A phenylalanine at the very end of the chain marks one edge of the site on the target, a bacterial DUF507 family protein. From there the site runs along a helix where a tyrosine and a leucine lie among charged side chains.

Target sequence: MEKYPEQSIAEKINKIVEETFKMIKDLEENKRIKILGTEEEIKKKLGLMFKKESEKKVEKDKSIWEASVAVREFLENALSEGLLEIQGESSEEKETNHTLLIERIKNNIYKFRSYWQF

Starting minibinder, 94 residues: GIIERIEELQAIITALLDEAERLIDAGGDREEIKAILAEIQALLIEVGDLIIEEEERLAENPSAEKFERTKANARQLDRLYDRQEELVERLRQQ

Predicted complex (target, then binder):
Amino acid sequence: MEKYPEQSIAEKINKIVEETFKMIKDLEENKRIKILGTEEEIKKKLGLMFKKESEKKVEKDKSIWEASVAVREFLENALSEGLLEIQGESSEEKETNHTLLIERIKNNIYKFRSYWQF
Amino acid sequence: GIIERIEELQAIITALLDEAERLIDAGGDREEIKAILAEIQALLIEVGDLIIEEEERLAENPSAEKFERTKANARQLDRLYDRQEELVERLRQQ
């Protein structure tokens, strides 16, 4: 795999959005969530989240935006707009699947941030 | 198991963060500090992957004890990432 060190911010966002959507599809395949919106709708919201992440590096001397806050905001919007649905036969199973989705997206926020640190 | 490995790696990360901070405070070699921060970053990614693996196992075989330990480890990972970002910013300001 060849990698150019001068990839634009837009290219990096596009890459991590594709990776994150693929992870969401894997969760649907494993029956943890159900995808109700279009790929375009979901990727647009993911893109806005990662764009906000890239912009916050400029204002970092008051770093109050945690990855878990960013993920919860994305997820609240996606759920309320009916783009995603947490699956589960019990409230416990739904809570577990909800947590798994949050942690997987959060991990990708951390991976995205690592593109900029060194 | 996975939880014990997660906890072991986070202890290693903490020690490396302590060392990086000490070098920054002492005005140490920038390239040495960058190397330590890069190693920390690789370990943070590994911990995140292990937490996801354990959460997938918990989705198949629930355990309240393991669920709470894994959530506690996820919160610790967030704190270690925050600490890493602070040290990176301090190095940039030099």

The binder approaches with helices 2 and 3, spanning the target from that phenylalanine, F118, to the loop residue R32. All structures and outcomes here are computed rather than measured, so real binding may differ. Each variant is compared with the parent sequence, the best design up to that point.

## Variant 1: E55D+E56R

E55D+E56R, in helix 2, is predicted to be severely damaging. In the parent, binder E55 lies against target E103, while E56 forms salt bridges with target R32 and R104. The variant cannot be placed reliably. An arginine facing two arginines suggests repulsion, though the shorter acid at 55 may contribute.

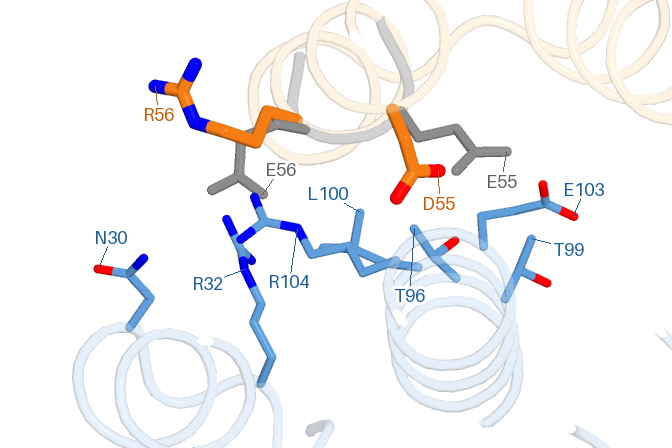
E55D+E56R laid onto the parent's pose near target R32, E103 and R104, with old side chains gray, new ones orange and target residues blue. Here and below, any dashes link polar atoms that lie close in one sampled model; the discussion ignores those that don't recur across predictions.

## Variant 2: L37V+E60K

L37V+E60K comes out behind in the prediction. These helix 2 positions normally reach opposite ends of the site, L37 resting on target F118 and E60 pairing with target R32. No dependable binding arrangement emerges, and either reduced hydrophobic reach or the reversed charge could be responsible.

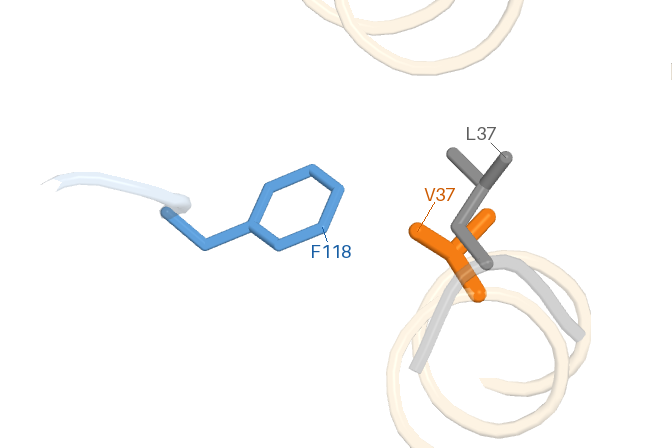
L37V beside target F118.

## Variant 3: I45E+A74S

With I45E+A74S, the modelled interaction gets much stronger. In helix 3, alanine 74 only grazes target E103 and K106, whereas serine hydrogen bonds to both. Position 45, in helix 2, makes no lasting contact before or after. The new hydroxyl is the likelier explanation, although its effect is not isolated. Both substitutions enter the parent sequence.

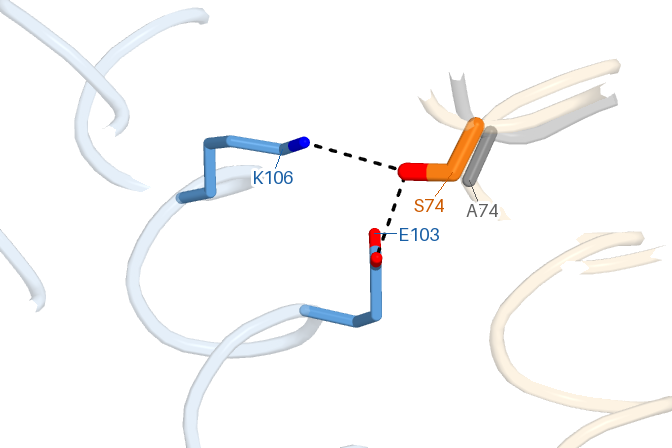
A74S with target E103 and K106.

## Variant 4: I52L+Q84N

I52L+Q84N is expected to hurt badly. Leucine 52 in helix 2 meets the same target residues as isoleucine: E103, R104 and N107. In helix 3, shortening residue 84 removes a faint contact with target F118 and leaves one with Q117. These small differences do not explain so large a loss.

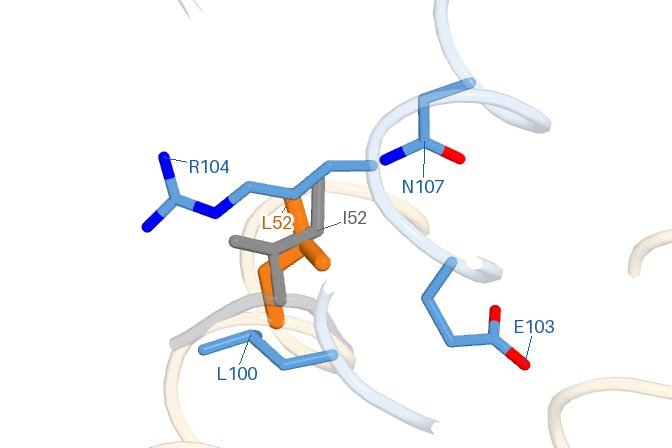
I52L among target L100, E103, R104 and N107.

## Variant 5: E56Y+E60R

Computed binding goes down sharply with E56Y+E60R. Tyrosine 56 lies against target L27, L100 and R104, but trades the salt bridge to R104 for a hydrogen bond. Arginine 60 puts a positive charge beside target R32, formerly a salt bridge partner. Extra packing apparently cannot make up for removing both acids from this basic patch.

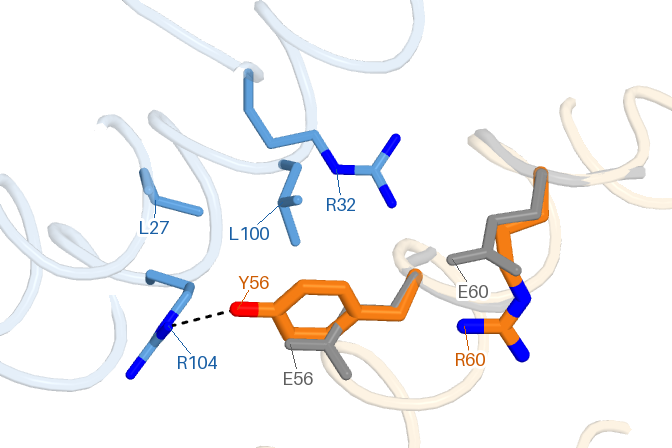
E56Y+E60R facing target L27, R32, L100 and R104.

## Variant 6: A59G+S74V

A59G+S74V falls far behind in the prediction, and its position on the target is uncertain. Valine cannot make the hydrogen bonds that binder S74 offers target E103 and K106. Glycine may also loosen helix 2, where A59 lightly brushes target R32, T96 and N97.

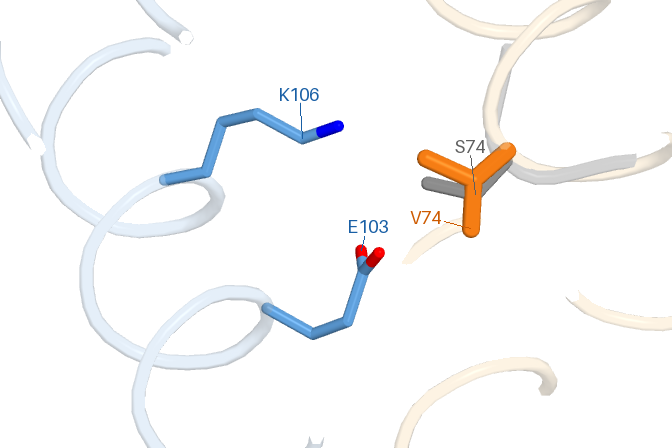
S74V laid onto the parent's pose, beside target E103 and K106.

## Variant 7: E55L+D78W

E55L+D78W is predicted to be advantageous. Leucine 55 settles against target T99, L100 and E103, which the glutamate only skims. Tryptophan 78, in helix 3, keeps contact with target I64 but gives up a salt bridge to K106 and a hydrogen bond to Y110. Better nonpolar packing at 55 plausibly outweighs those losses. The pair is carried forward.

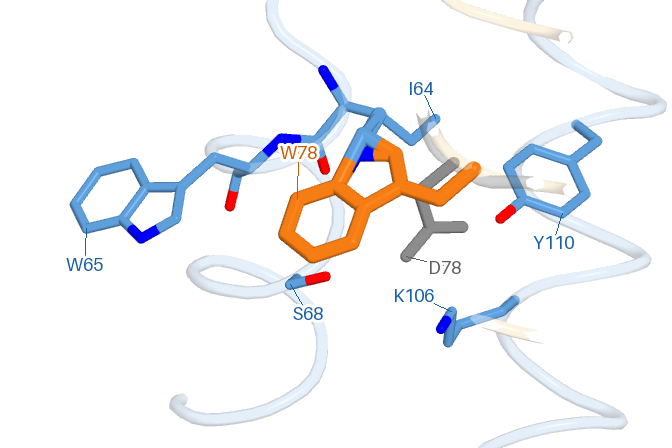
D78W near target I64, W65, K106 and Y110.

## Variant 8: W78D+E85G

Computed binding goes up with W78D+E85G. The returning aspartate recovers its bonds to target K106 and Y110, and binder E56 regains a salt bridge to target R104 lost in the previous step. Glycine 85, further along helix 3, forfeits a salt bridge to target R113, so the gain may come despite it. The parent sequence now carries I45E+E55L+A74S+E85G.

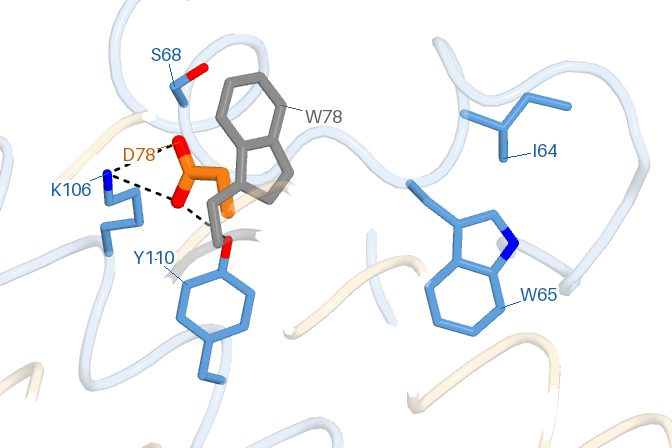
W78D near target I64, W65, K106 and Y110.

## Variant 9: A59S+D82E

A59S+D82E is predicted to be tolerated, without benefit. Serine 59 adds a hydrogen bond to target R32, and the longer acid at 82 in helix 3 reaches target I64. New contacts need not pay, perhaps because polar groups give up water to make them. The parent sequence stays.

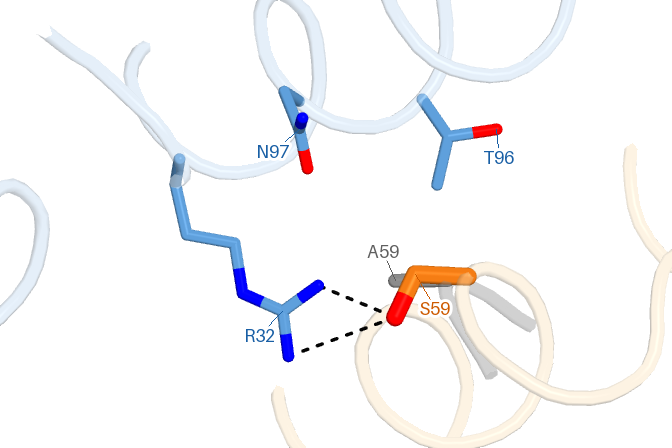
A59S beside target R32, T96 and N97.

## Variant 10: I52V+E60G

I52V+E60G leaves computed binding about level and is not kept. Valine 52 holds on to target E103 and R104 but no longer reaches N107. Like isoleucine, and unlike leucine, it branches next to the backbone, which may suit this spot. Binder E60 hardly engages target R32 in this parent, so glycine removes little.

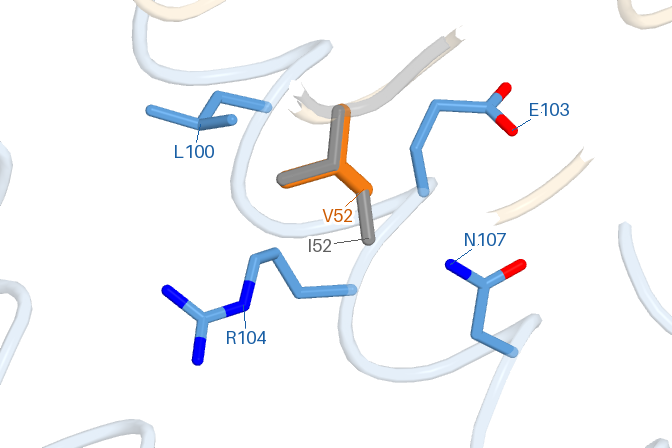
I52V among target L100, E103, R104 and N107.

## Variant 11: F67Y+R92F

The prediction is essentially unchanged by F67Y+R92F, in helix 3, and the parent stands. Phenylalanine 67 rests on target E95, T96 and T99; tyrosine exchanges some of that packing for hydrogen bonds to E95 and T99. Phenylalanine 92 loses the arginine's hydrogen bond to the backbone of target W116. The effects may be small or may cancel.

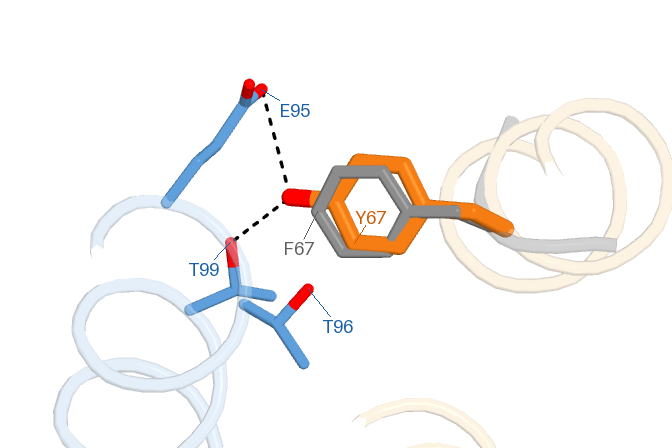
F67Y against target E95, T96 and T99.

## Variant 12: L55K+F67W

The modelled interaction gets much weaker with L55K+F67W. Lysine 55 still touches target T99 and L100 and even forms a salt bridge with E103. Tryptophan 67 retains only target T99, and binder K71 loses its salt bridge to target E95. A poorly fitting ring, the cost of partly burying a charge, or both could account for this.

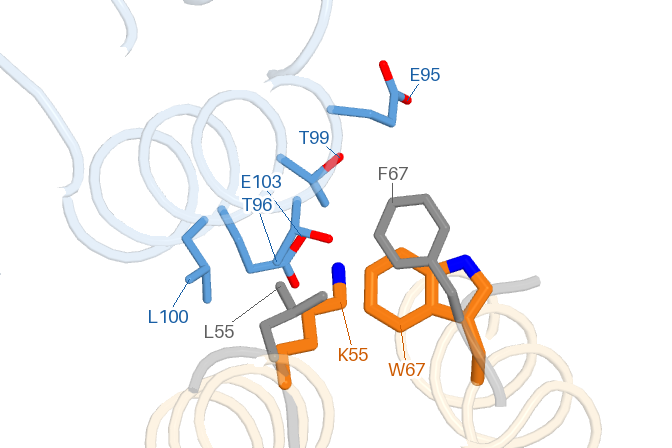
L55K+F67W with target E95, T96, T99, L100 and E103.

## Variant 13: I52V+E56D

I52V+E56D comes out even in the prediction and is not adopted. Valine again loses target N107. Aspartate 56 keeps the contact with target L100 and the salt bridge to R32, gaining a backbone hydrogen bond with that arginine while losing the bridge to R104. Charge seems to matter more here than length.

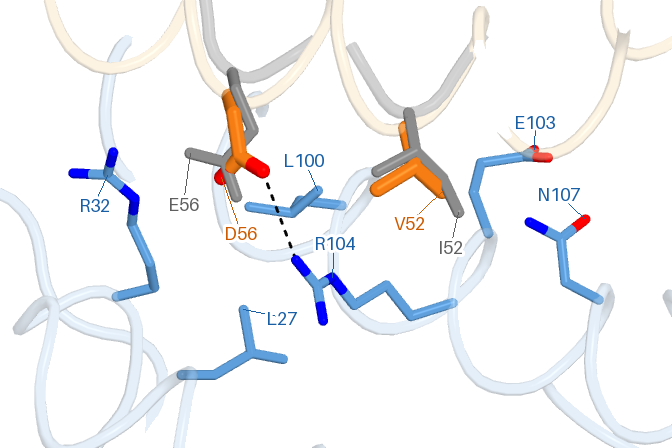
I52V+E56D near target R32, L100, R104 and N107.

## Variant 14: Y81H+R92L

Y81H+R92L is expected neither to help nor to hurt, so the parent remains. Histidine 81 in helix 3 leans on target Y110 as tyrosine does. Leucine 92 drops the bond to target W116, while binder D82 picks up target I64 and R113. Once more, the bond from 92 looks dispensable.

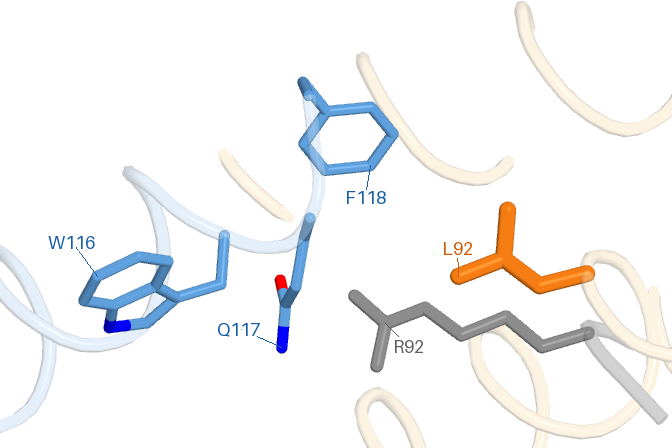
R92L near target W116, Q117 and F118.

## Variant 15: K34V+L55S

K34V+L55S is predicted to be damaging. Position 34 in helix 2 has no stable contact in either form. Serine 55 keeps target L100 but loses T99 and E103, and the backbone hydrogen bond between binder G48 and target N107 disappears. Lost nonpolar bulk at 55 is the more probable cause.

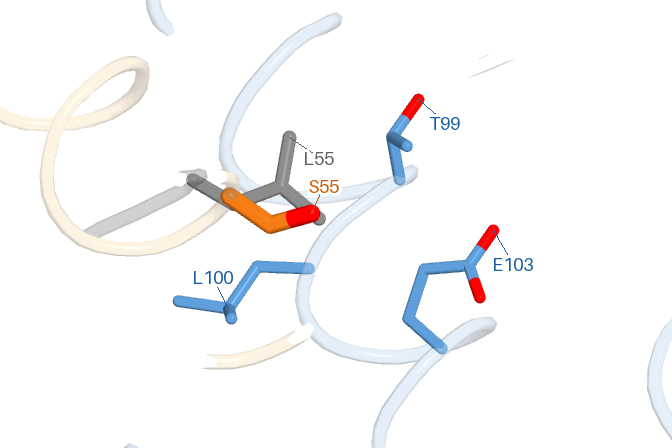
L55S against target T99, L100 and E103.

## Variant 16: Y81M+D82Y

Computed binding holds steady with Y81M+D82Y, and neither substitution is retained. Methionine 81 contacts target W65 as well as Y110. Tyrosine 82 spreads over target V58, K62 and W65 and hydrogen bonds to the backbone of E59. The contacts do not explain why this wider footprint brings no gain.

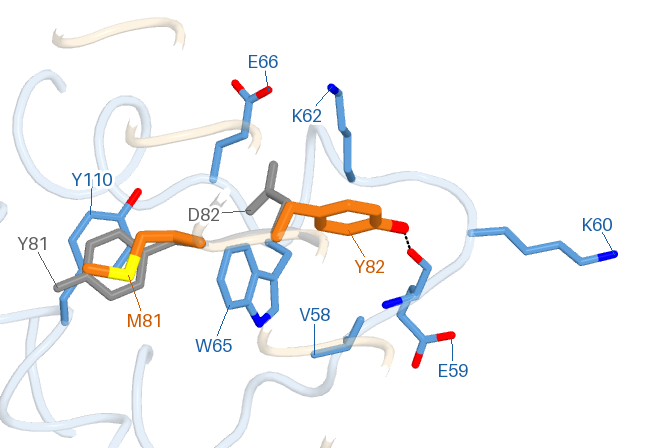
Y81M+D82Y with target V58, E59, K62, W65 and Y110.

## Variant 17: E60A+E89L

E60A+E89L is tolerated in the prediction, leaving the parent in place. Alanine 60 loses only a marginal contact with target R32, and position 89 in helix 3 has no consistent partner as either residue. Little changes at the interface, which fits the result.

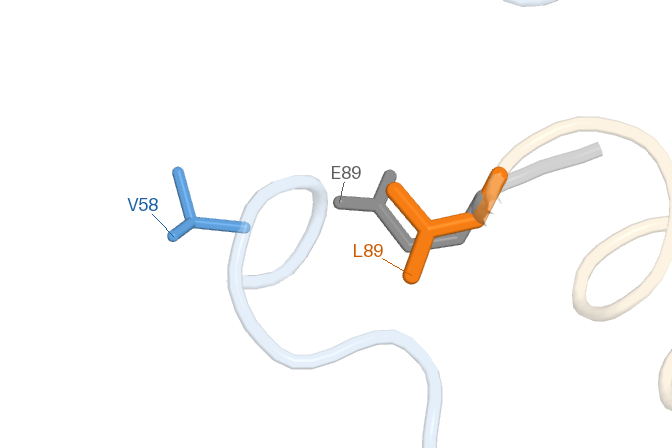
E89L with target V58.

## Variant 18: A38I+E86M

With A38I+E86M, the modelled interaction stays about as strong, and the parent is unchanged. Isoleucine 38 in helix 2 now reaches target F118, and methionine 86 in helix 3 lies more closely against target K62. These peripheral contacts may be too exposed to add much.

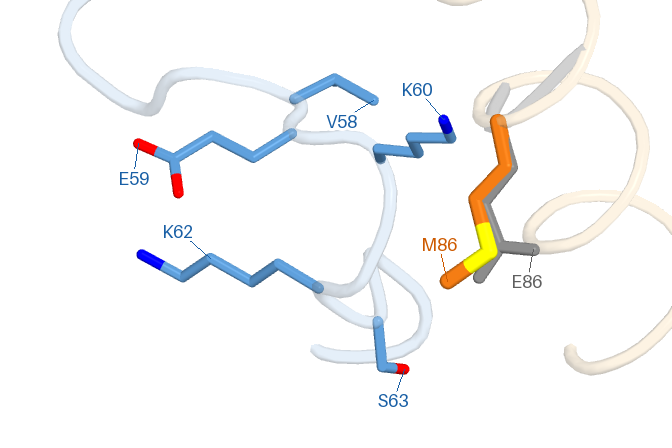
E86M near target V58, K62 and S63.

## Variant 19: F67Y+Y81M

F67Y+Y81M comes out behind in the prediction. Tyrosine 67 hydrogen bonds to target E95 and T99 but loses its packing against T96, while methionine 81 stays on target Y110. Each substitution appears in a tolerated pair above. Small costs may add up, or the earlier partners may compensate; the contacts do not settle which.

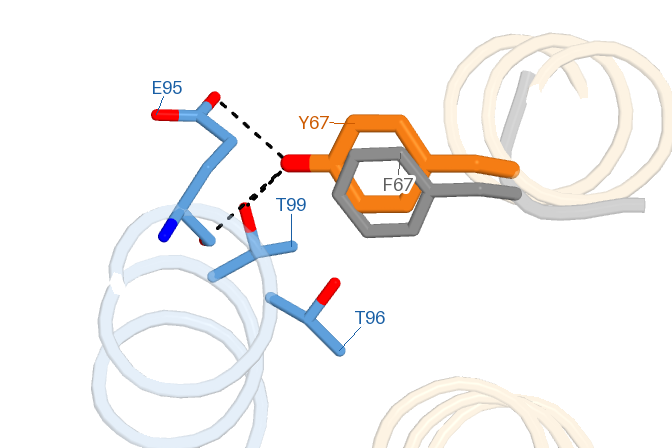
F67Y beside target E95, T96 and T99.

## What the target wants from a binder

The best design is variant 8, which carries I45E+E55L+A74S+E85G and is predicted to bind far better than the start.

Final sequence: GIIERIEELQAIITALLDEAERLIDAGGDREEIKAILAEIQALLEEVGDLIIEELERLAENPSAEKFERTKANSRQLDRLYDRQGELVERLRQQ

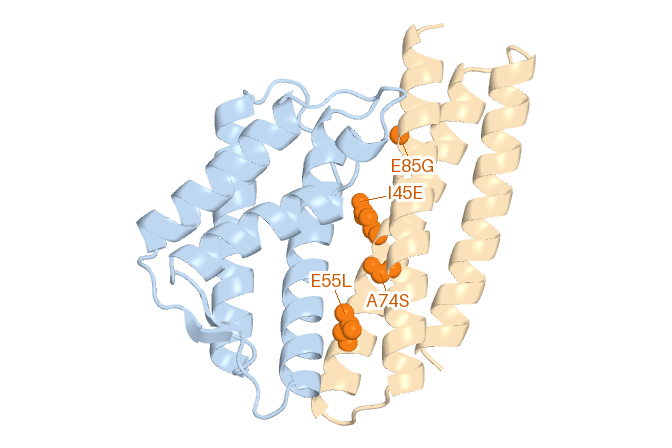
The whole final complex, with the target pale blue, the binder pale orange and side chains that differ from the start as orange spheres.

The predictions favor a binder that grips the target helix from E95 to Y110. Because substitutions come in pairs, the preferences at single positions are inferences. Nonpolar packing comes from isoleucine or valine at binder position 52, leucine at 55 over target T99, L100 and E103, and phenylalanine at 67. The polar anchors are an acid at 56 facing target R32 and R104, serine at 74 between target E103 and K106, and aspartate at 78 bonding to target K106 and Y110.

Further along, binder Y81 rests on target Y110, and binder L37 and V88 cover target F118. Added contacts at binder positions 38, 59, 82 and 86 bring no evident computed gain. The predictions disfavor variants with a positive charge at 56 or 60, lysine or serine at 55, tryptophan at 67 or valine at 74, as well as the seemingly conservative pair I52L+Q84N.